A binder for this site on the ferredoxin subunit of Methylobacterium anthranilate 1,2-dioxygenase faced a problem of mixed chemistry. Nonpolar side chains on the target's strands lay beside arginines, aspartates and loops containing proline and glycine. Covering such a surface shields its oily parts from water, but can also strip water from polar groups that then need new partners.

The target sequence was: MCGKPISAAEAARPARIRLGPADLLGDRTLMPVAAGDVHLVLIRDGDRIVAAERACPHEGADLALGRCSDGRLLCPRHLAFFDLETGAVSPGWSFRPLRLFPVEQAEDGLWVRLGGGG

The starting design, a 94-residue helical minibinder, was: GGEEDEKRLKELLREMEELIEKHKALADEIERDHKSEAGKKLYKAVRRQIELMFVQLDFLAEIPDLEEVVRLLEELVKVNRKAFNAWRRAVDAQ

Predicted structure:
């Protein structure tokens, strides 16, 4: 983005926040991180990395202590699952969706965009 | 106490096993009788639910506090029964 005109679409996107080196997650499946004062959990979902709010929407359980399976994140307190594409909670529960945040894995770092999860 | 919790645990695990078998039977019914694109999507969703139920059981096995396991499993049986009933209705609407 440096040195070229910003399109209207680029200007509307939330700014990227650097989380760390591109390989920050390493061999881990789940890792708590902070983006400024926002607490997130990074999740390895196959070939991609997803960021979600760290506190479970139900009662604030630490999702970094959960488990990822087949594109879904397990809450360790209620054992509900959240879809990592949509944030939707698994059938049988009526929690609000989990907030998800775009993650970009670039050669210069691992980046997240906040503000678009709402 | 611990003896009462152990008895309740066995009952709840049996109920979870029964729910898993009901989901498997429903998946078999869908695969056999509902070959439309909607049926194929339902099949995948029910198979995925079975996998998630096994993940739930694996996670419970790692919890050392028996009383906590029983409380969680009580909720999971209720929720997975609600989920089965929703899948059953979706299949019946096909």

The binder met the target through helices 2 and 3. Each candidate was made from the best design so far and compared with it, and substitutions were carried forward only when the candidate came out ahead. All structures were computer models, and all effects on binding were predicted from them rather than measured.

The first candidate combined Arg48→Tyr and Gln56→Asp on helix 2, and was predicted to diminish binding. Arg48 had formed a salt bridge with target Asp70 and a hydrogen bond to its backbone, while Gln56 had bonded to the backbone of target Leu79. The candidate could not be placed reliably on the target. Loss of these polar links was a plausible cause, though neither substitution was tested alone.

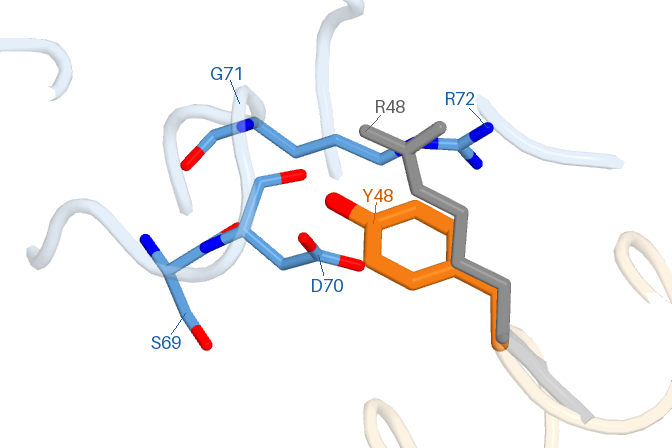
Arg48→Tyr laid onto the earlier design's pose, with the old side chain gray, the new one orange and target Ser69, Asp70, Gly71 and Arg72 blue. Only one of the repeated predictions is pictured each time, with dashes for its possible hydrogen bonds; the text follows the consensus of the predictions, so the two can differ.

On helix 3, Glu75→Ile with Val79→Tyr came out behind in the prediction. Glu75 had only grazed target His78 and Trp93, whereas Val79 had rested against target Gly92 and Trp93. No dependable binding geometry emerged. A tyrosine may have been too large for a position so close to the target's loop.

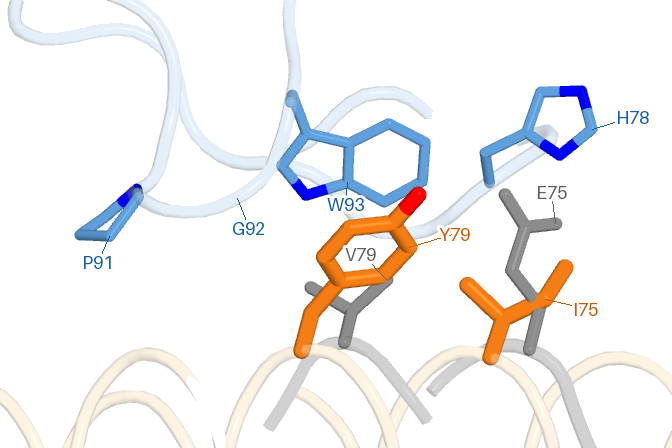
Val79→Tyr and Glu75→Ile near target His78, Pro91, Gly92 and Trp93.

Asp5→Glu left predicted binding about the same. This helix 1 position made no lasting contact with the target in either form, so lengthening the side chain while keeping its charge had little to act on.

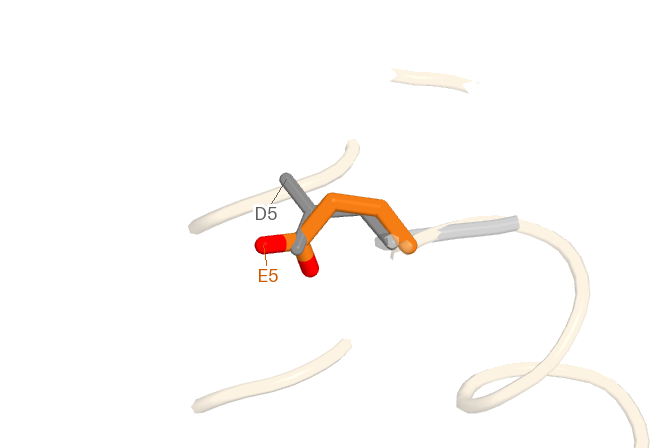
Asp5→Glu, with no target residue close enough to be drawn.

Pairing Leu52→Tyr on helix 2 with Val79→Phe on helix 3 was predicted to diminish binding. Leu52 had lain against target Arg72 and Phe81, and Val79 against target Gly92 and Trp93. The new contacts were uncertain because the model gave no trustworthy placement, but adding aromatic rings at already occupied spots may have crowded the interface.

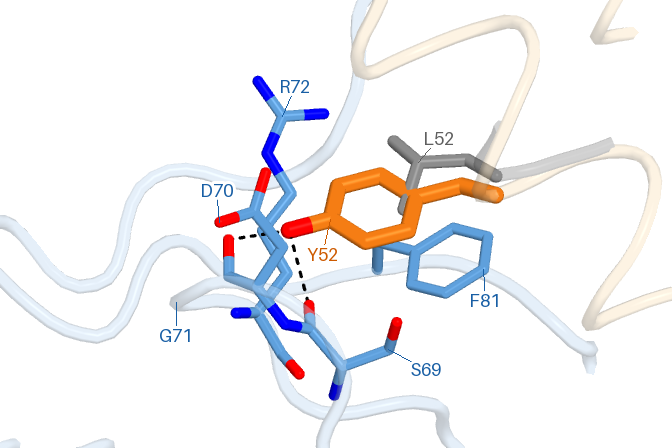
Leu52→Tyr near target Ser69, Asp70, Arg72 and Phe81.

Leu76→Phe, alone on helix 3, came out behind in the prediction. The leucine had touched target Leu79, and with phenylalanine the binder no longer docked convincingly. A rigid ring probably needed more room than this position offered.

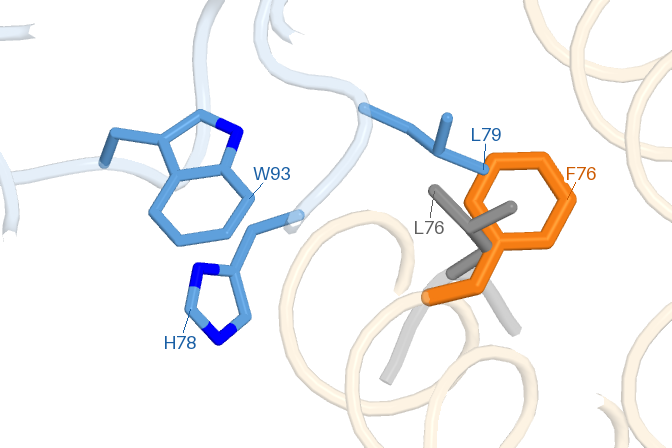
Leu76→Phe near target His78, Leu79 and Trp93.

The candidate carrying Arg48→Glu and Leu76→Ile came out about level in the prediction. Arg48 had paired with target Asp70 while sitting near the like charge of target Arg72; Glu48 formed a salt bridge with that arginine instead. Ile76 kept the contact with target Leu79. One ion pair seemed to stand in for another, and one aliphatic side chain for its isomer.

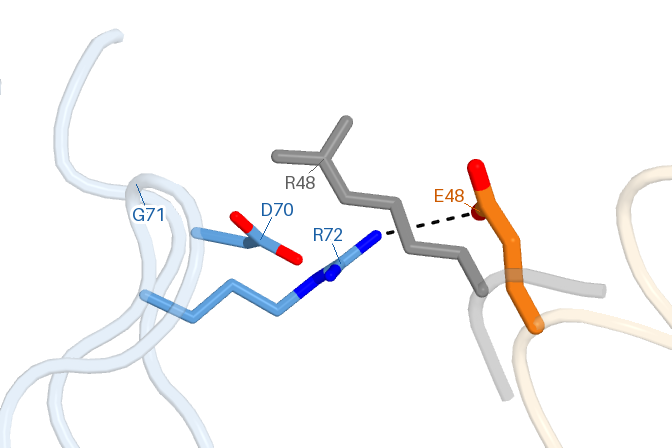
Arg48→Glu beside target Asp70, Gly71 and Arg72.

Val55→Met on helix 2 made no appreciable difference to predicted binding. Both side chains lay against target Ser69 and Phe81, so the longer, more flexible methionine found no additional partner. Valine stayed.

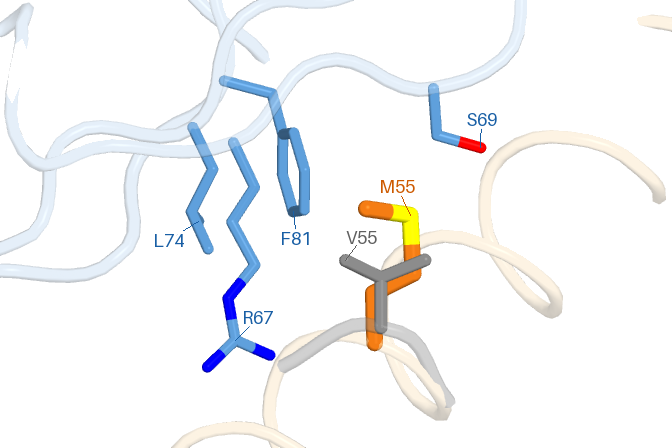
Val55→Met with target Arg67, Ser69, Leu74 and Phe81.

Leu72→Lys on helix 3 was predicted to boost binding. Leucine had made only glancing contact with target Arg77 and His78, whereas lysine hydrogen-bonded to the backbone of target Pro76 and Arg77. Backbone carbonyls can accept hydrogen bonds from an ammonium group, which likely explained why a positive side chain suited a loop that itself carried an arginine. This became the best design so far.

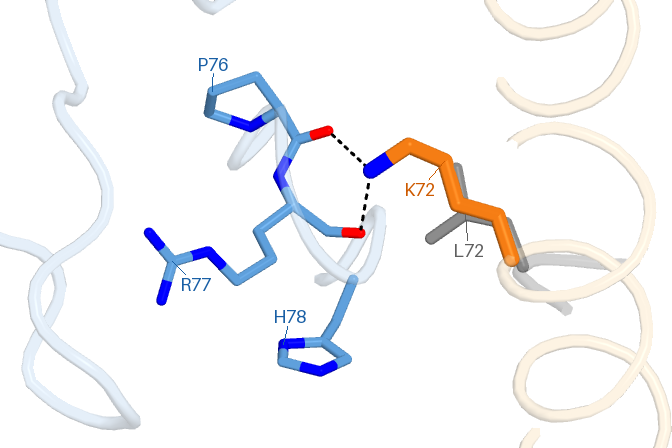
Leu72→Lys beside target Pro76, Arg77 and His78.

Tried alone on that design, Val79→Phe came out behind in the prediction. Valine had touched both Gly92 and Trp93 of the target, but phenylalanine reached only the tryptophan. The result suggested that a compact side chain fitted this loop better, in line with both earlier candidates that put a ring here.

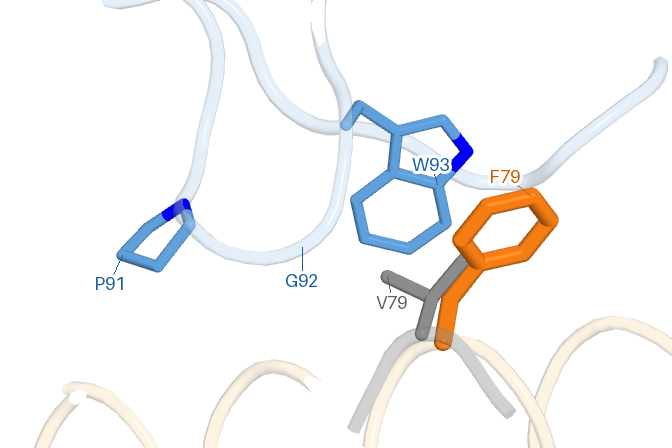
Val79→Phe beside target Pro91, Gly92 and Trp93.

Leu60→Phe on helix 2, together with Lys72→Gln, was predicted to diminish binding sharply. Leu60 had leaned on target Leu79, and Lys72 had supplied the hydrogen bonds to the nearby loop. The new complex was too uncertain to read. Crowding at position 60, a shorter and uncharged donor at position 72, or both could have been responsible.

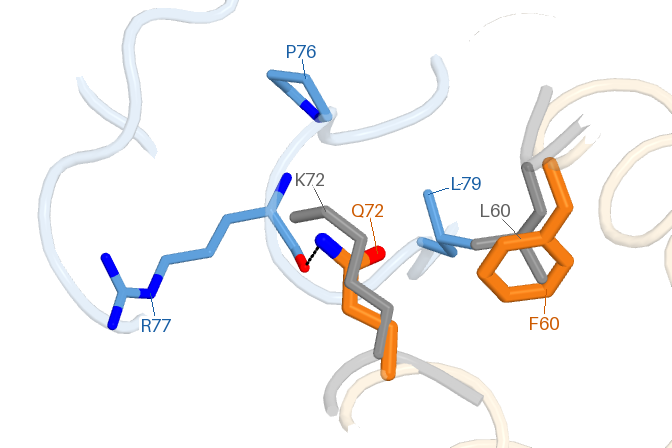
Lys72→Gln and Leu60→Phe near target Pro76, Arg77 and Leu79.

With Leu76→Tyr, the candidate came out far behind in the prediction. Leucine had again been in contact with target Leu79, and as with phenylalanine, the aromatic replacement left no reliable pose. The two results pointed to limited space between helix 3 and the target.

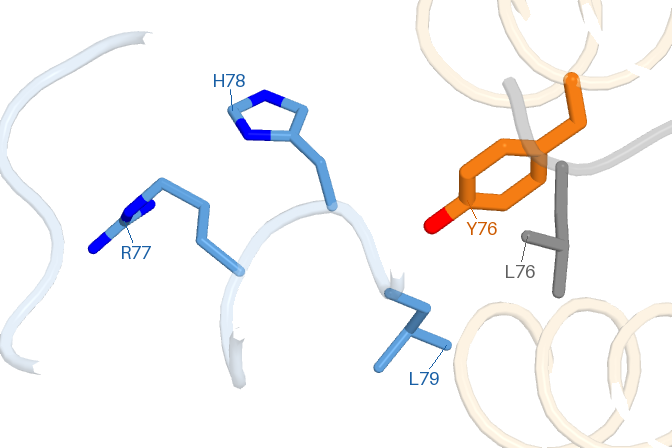
Leu76→Tyr near target Arg77, His78 and Leu79.

Leu52→Asn on helix 2 and Ala86→Met on helix 3 together came out ahead in the prediction. Asn52 kept leucine's contact with target Phe81 and turned simple packing against target Arg72 into a hydrogen bond, a natural role for an amide oxygen beside a guanidinium group. Met86 reached target Pro91, where alanine had lacked a steady partner. Either change could have supplied the gain, and both were carried forward.

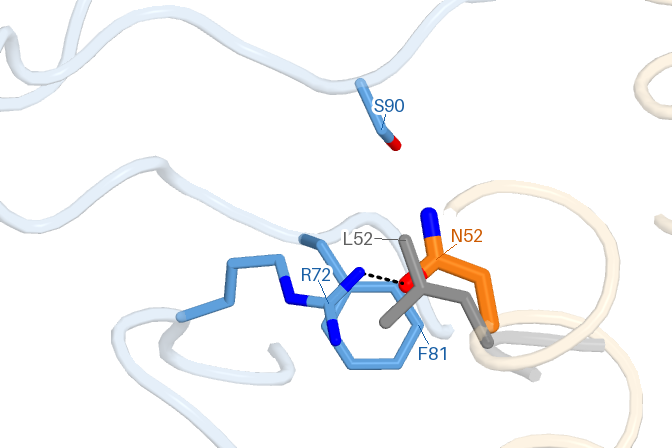
Leu52→Asn with target Arg72, Phe81 and Ser90.

The neighbouring substitutions Val55→Tyr and Gln56→Val were predicted to diminish binding. Tyr55 added target Arg67 and Leu74 to valine's contacts, binder Gln49 gained a contact with target Pro91, and binder Glu51 was no longer near the like charge of target Asp70. Val56 still touched target Leu79 and Phe81 but lost the hydrogen bond to the Leu79 backbone. That loss, or strain from the tyrosine, may have outweighed the extra contacts.

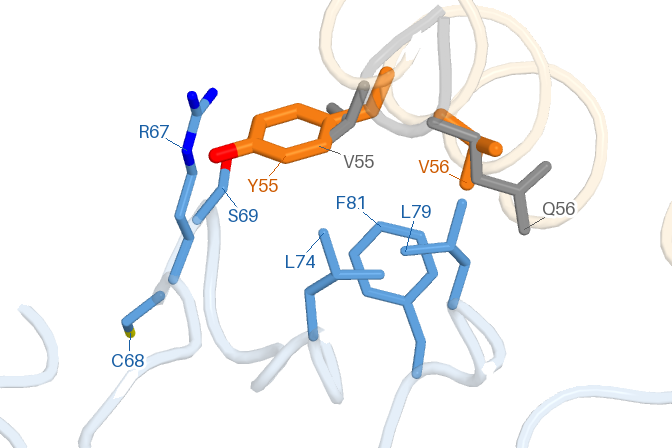
Val55→Tyr and Gln56→Val with target Arg67, Ser69, Leu74, Leu79 and Phe81.

Glu75→Leu with Leu76→Ala, both on helix 3, was predicted to boost binding. Glu75 had by then rested on target Trp93, and Leu75 lay against both that ring and target His78. Ala76 only brushed target Leu79. Binder Lys72 also exchanged its bond to the backbone of target Arg77 for packing against that residue. Better nonpolar cover for the rings, more room at position 76, or both may have helped. The pair entered the best design so far.

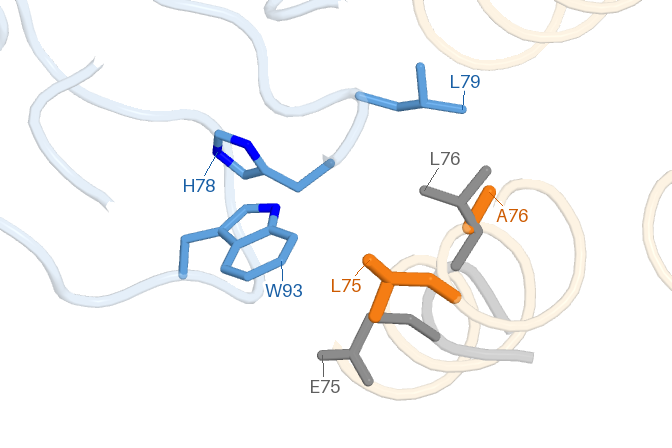
Glu75→Leu and Leu76→Ala with target His78, Leu79 and Trp93.

Lys72→Leu, a return to the starting residue, came out far behind in the prediction. Leucine touched target Arg77 and Leu79 but could not replace lysine's hydrogen bond to the backbone of target Pro76. Binder Ala83 also lost contact with target Pro91. This supported the inference that the loop favored a hydrogen-bond donor over nonpolar contact at this position.

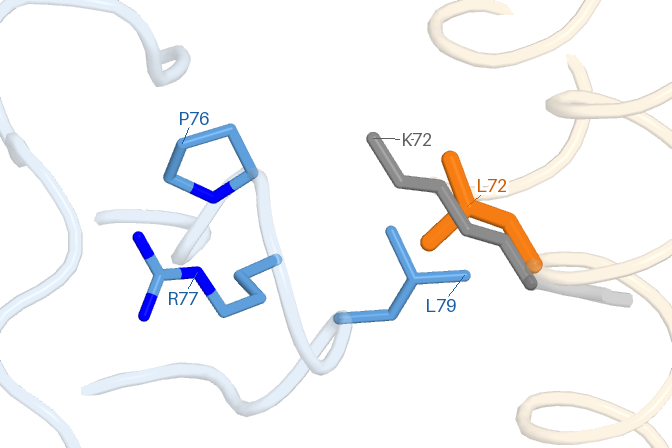
Lys72→Leu beside target Pro76, Arg77 and Leu79.

Asn52→His was predicted to diminish binding greatly. Histidine kept the hydrogen bond to target Arg72 and the contact with target Phe81, and also pressed against the arginine. However, that arginine lost its hydrogen bond to the backbone of binder Arg48 and its salt bridge with binder Glu51. The larger ring appeared to preserve its own contacts at the expense of the surrounding network.

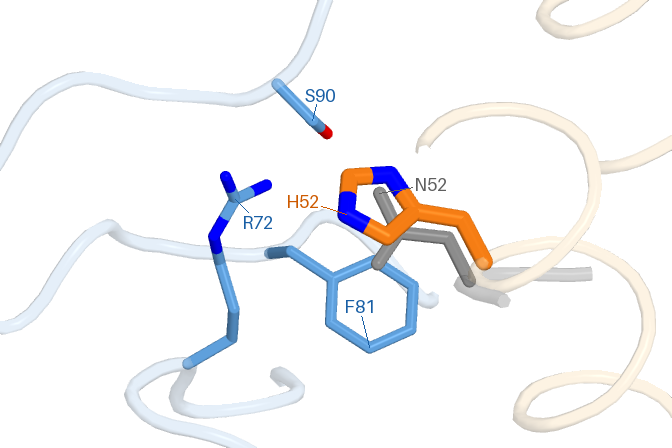
Asn52→His with target Arg72, Phe81 and Ser90.

One position earlier on helix 2, Glu51→Tyr put the candidate far behind in the prediction. Glutamate had formed a salt bridge with target Arg72 despite lying near target Asp70. Tyrosine hydrogen-bonded to target Ser69 and rested on the aspartate, but the salt bridge disappeared, as did the bond from binder Arg48's backbone to target Arg72. Holding the arginine seemed to matter more than relieving repulsion between the acids.

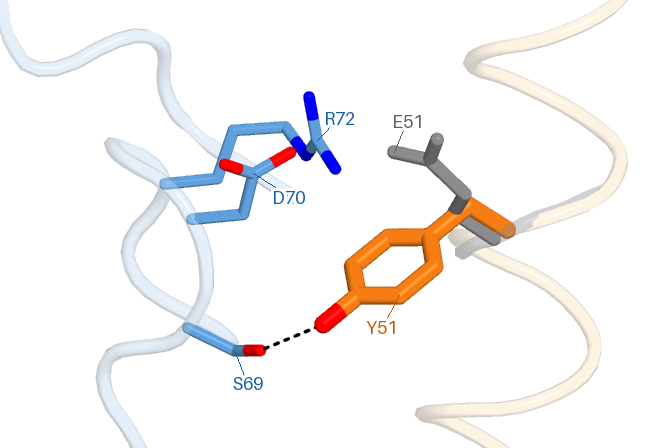
Glu51→Tyr beside target Ser69, Asp70 and Arg72.

Combining Val55→Ile with Gln56→Arg was predicted to diminish binding by a wide margin. Ile55 retained target Ser69 and Phe81 as partners. Arg56 kept glutamine's contacts, including the bond to the backbone of target Leu79, and added a hydrogen bond to target Ser90, while binder Glu51 gained packing against target Arg72. These contacts did not explain the result, although confining a charge beside nonpolar residues may have been costly.

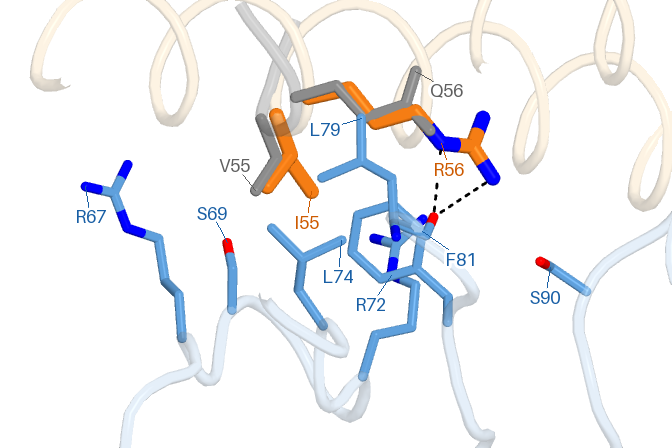
Gln56→Arg and Val55→Ile with target Ser69, Arg72, Leu79, Phe81 and Ser90.

Trp87→Phe on helix 3 came out ahead in the prediction and was kept. Both rings lay against target Pro91, a common pairing of an aromatic face with proline. The smaller ring may have fitted more easily, but the unchanged contact offered no clear reason.

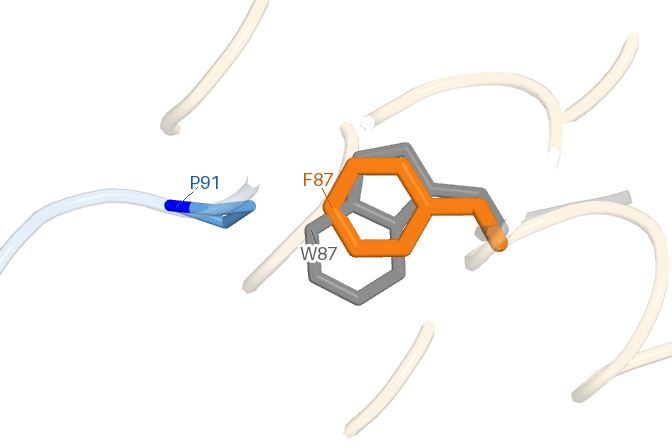
Trp87→Phe beside target Pro91.

That candidate was the best of the series and came out far ahead of the start in the prediction, with a confidently modelled interface. It carried Leu52→Asn, Leu72→Lys, Glu75→Leu, Leu76→Ala, Ala86→Met and Trp87→Phe.

Its sequence was: GGEEDEKRLKELLREMEELIEKHKALADEIERDHKSEAGKKLYKAVRRQIENMFVQLDFLAEIPDLEEVVRKLELAVKVNRKAFNMFRRAVDAQ

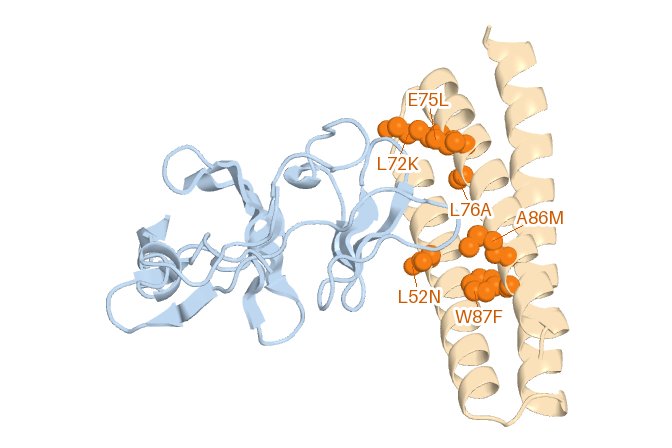
The whole final complex, with the target pale blue, the binder pale orange and the side chains that differ from the start shown as orange spheres.

Overall, the predictions favored a closely fitted nonpolar centre with specific polar partners around it. On binder helix 2, Val55, Phe59 and Leu60 covered the patch formed by target Leu74, Leu79 and Phe81, while binder Gln56 offered a neutral donor to the backbone of target Leu79. Target Arg72 was held by an acid at binder position 51, a small amide at 52 and the backbone of Arg48, whose side chain finally paired with target Asp83. Binder Glu62 paired with target Arg67, though, like Phe59, it was never varied.

On binder helix 3, the predictions favored lysine at 72 for the backbone of target Pro76, compact valine at 79 for target Gly92 and Trp93, and phenylalanine over tryptophan at 87 for target Pro91. Binder Leu75 and Ala76 were supported only as a pair. The role of binder Met86 remained uncertain, since it was not among the final contacts.

The changes to avoid, by these predictions, were aromatic rings at binder positions 76 and 79, loss of the lysine at 72, and rings at 51 or 52 that could disturb the network around target Arg72. Replacing Gln56 was also disfavored, though only ever tested alongside another substitution. Extra contacts alone were a poor guide to predicted binding, which tended to favor side chains that fitted the available space and kept the target's arginines and backbone groups paired.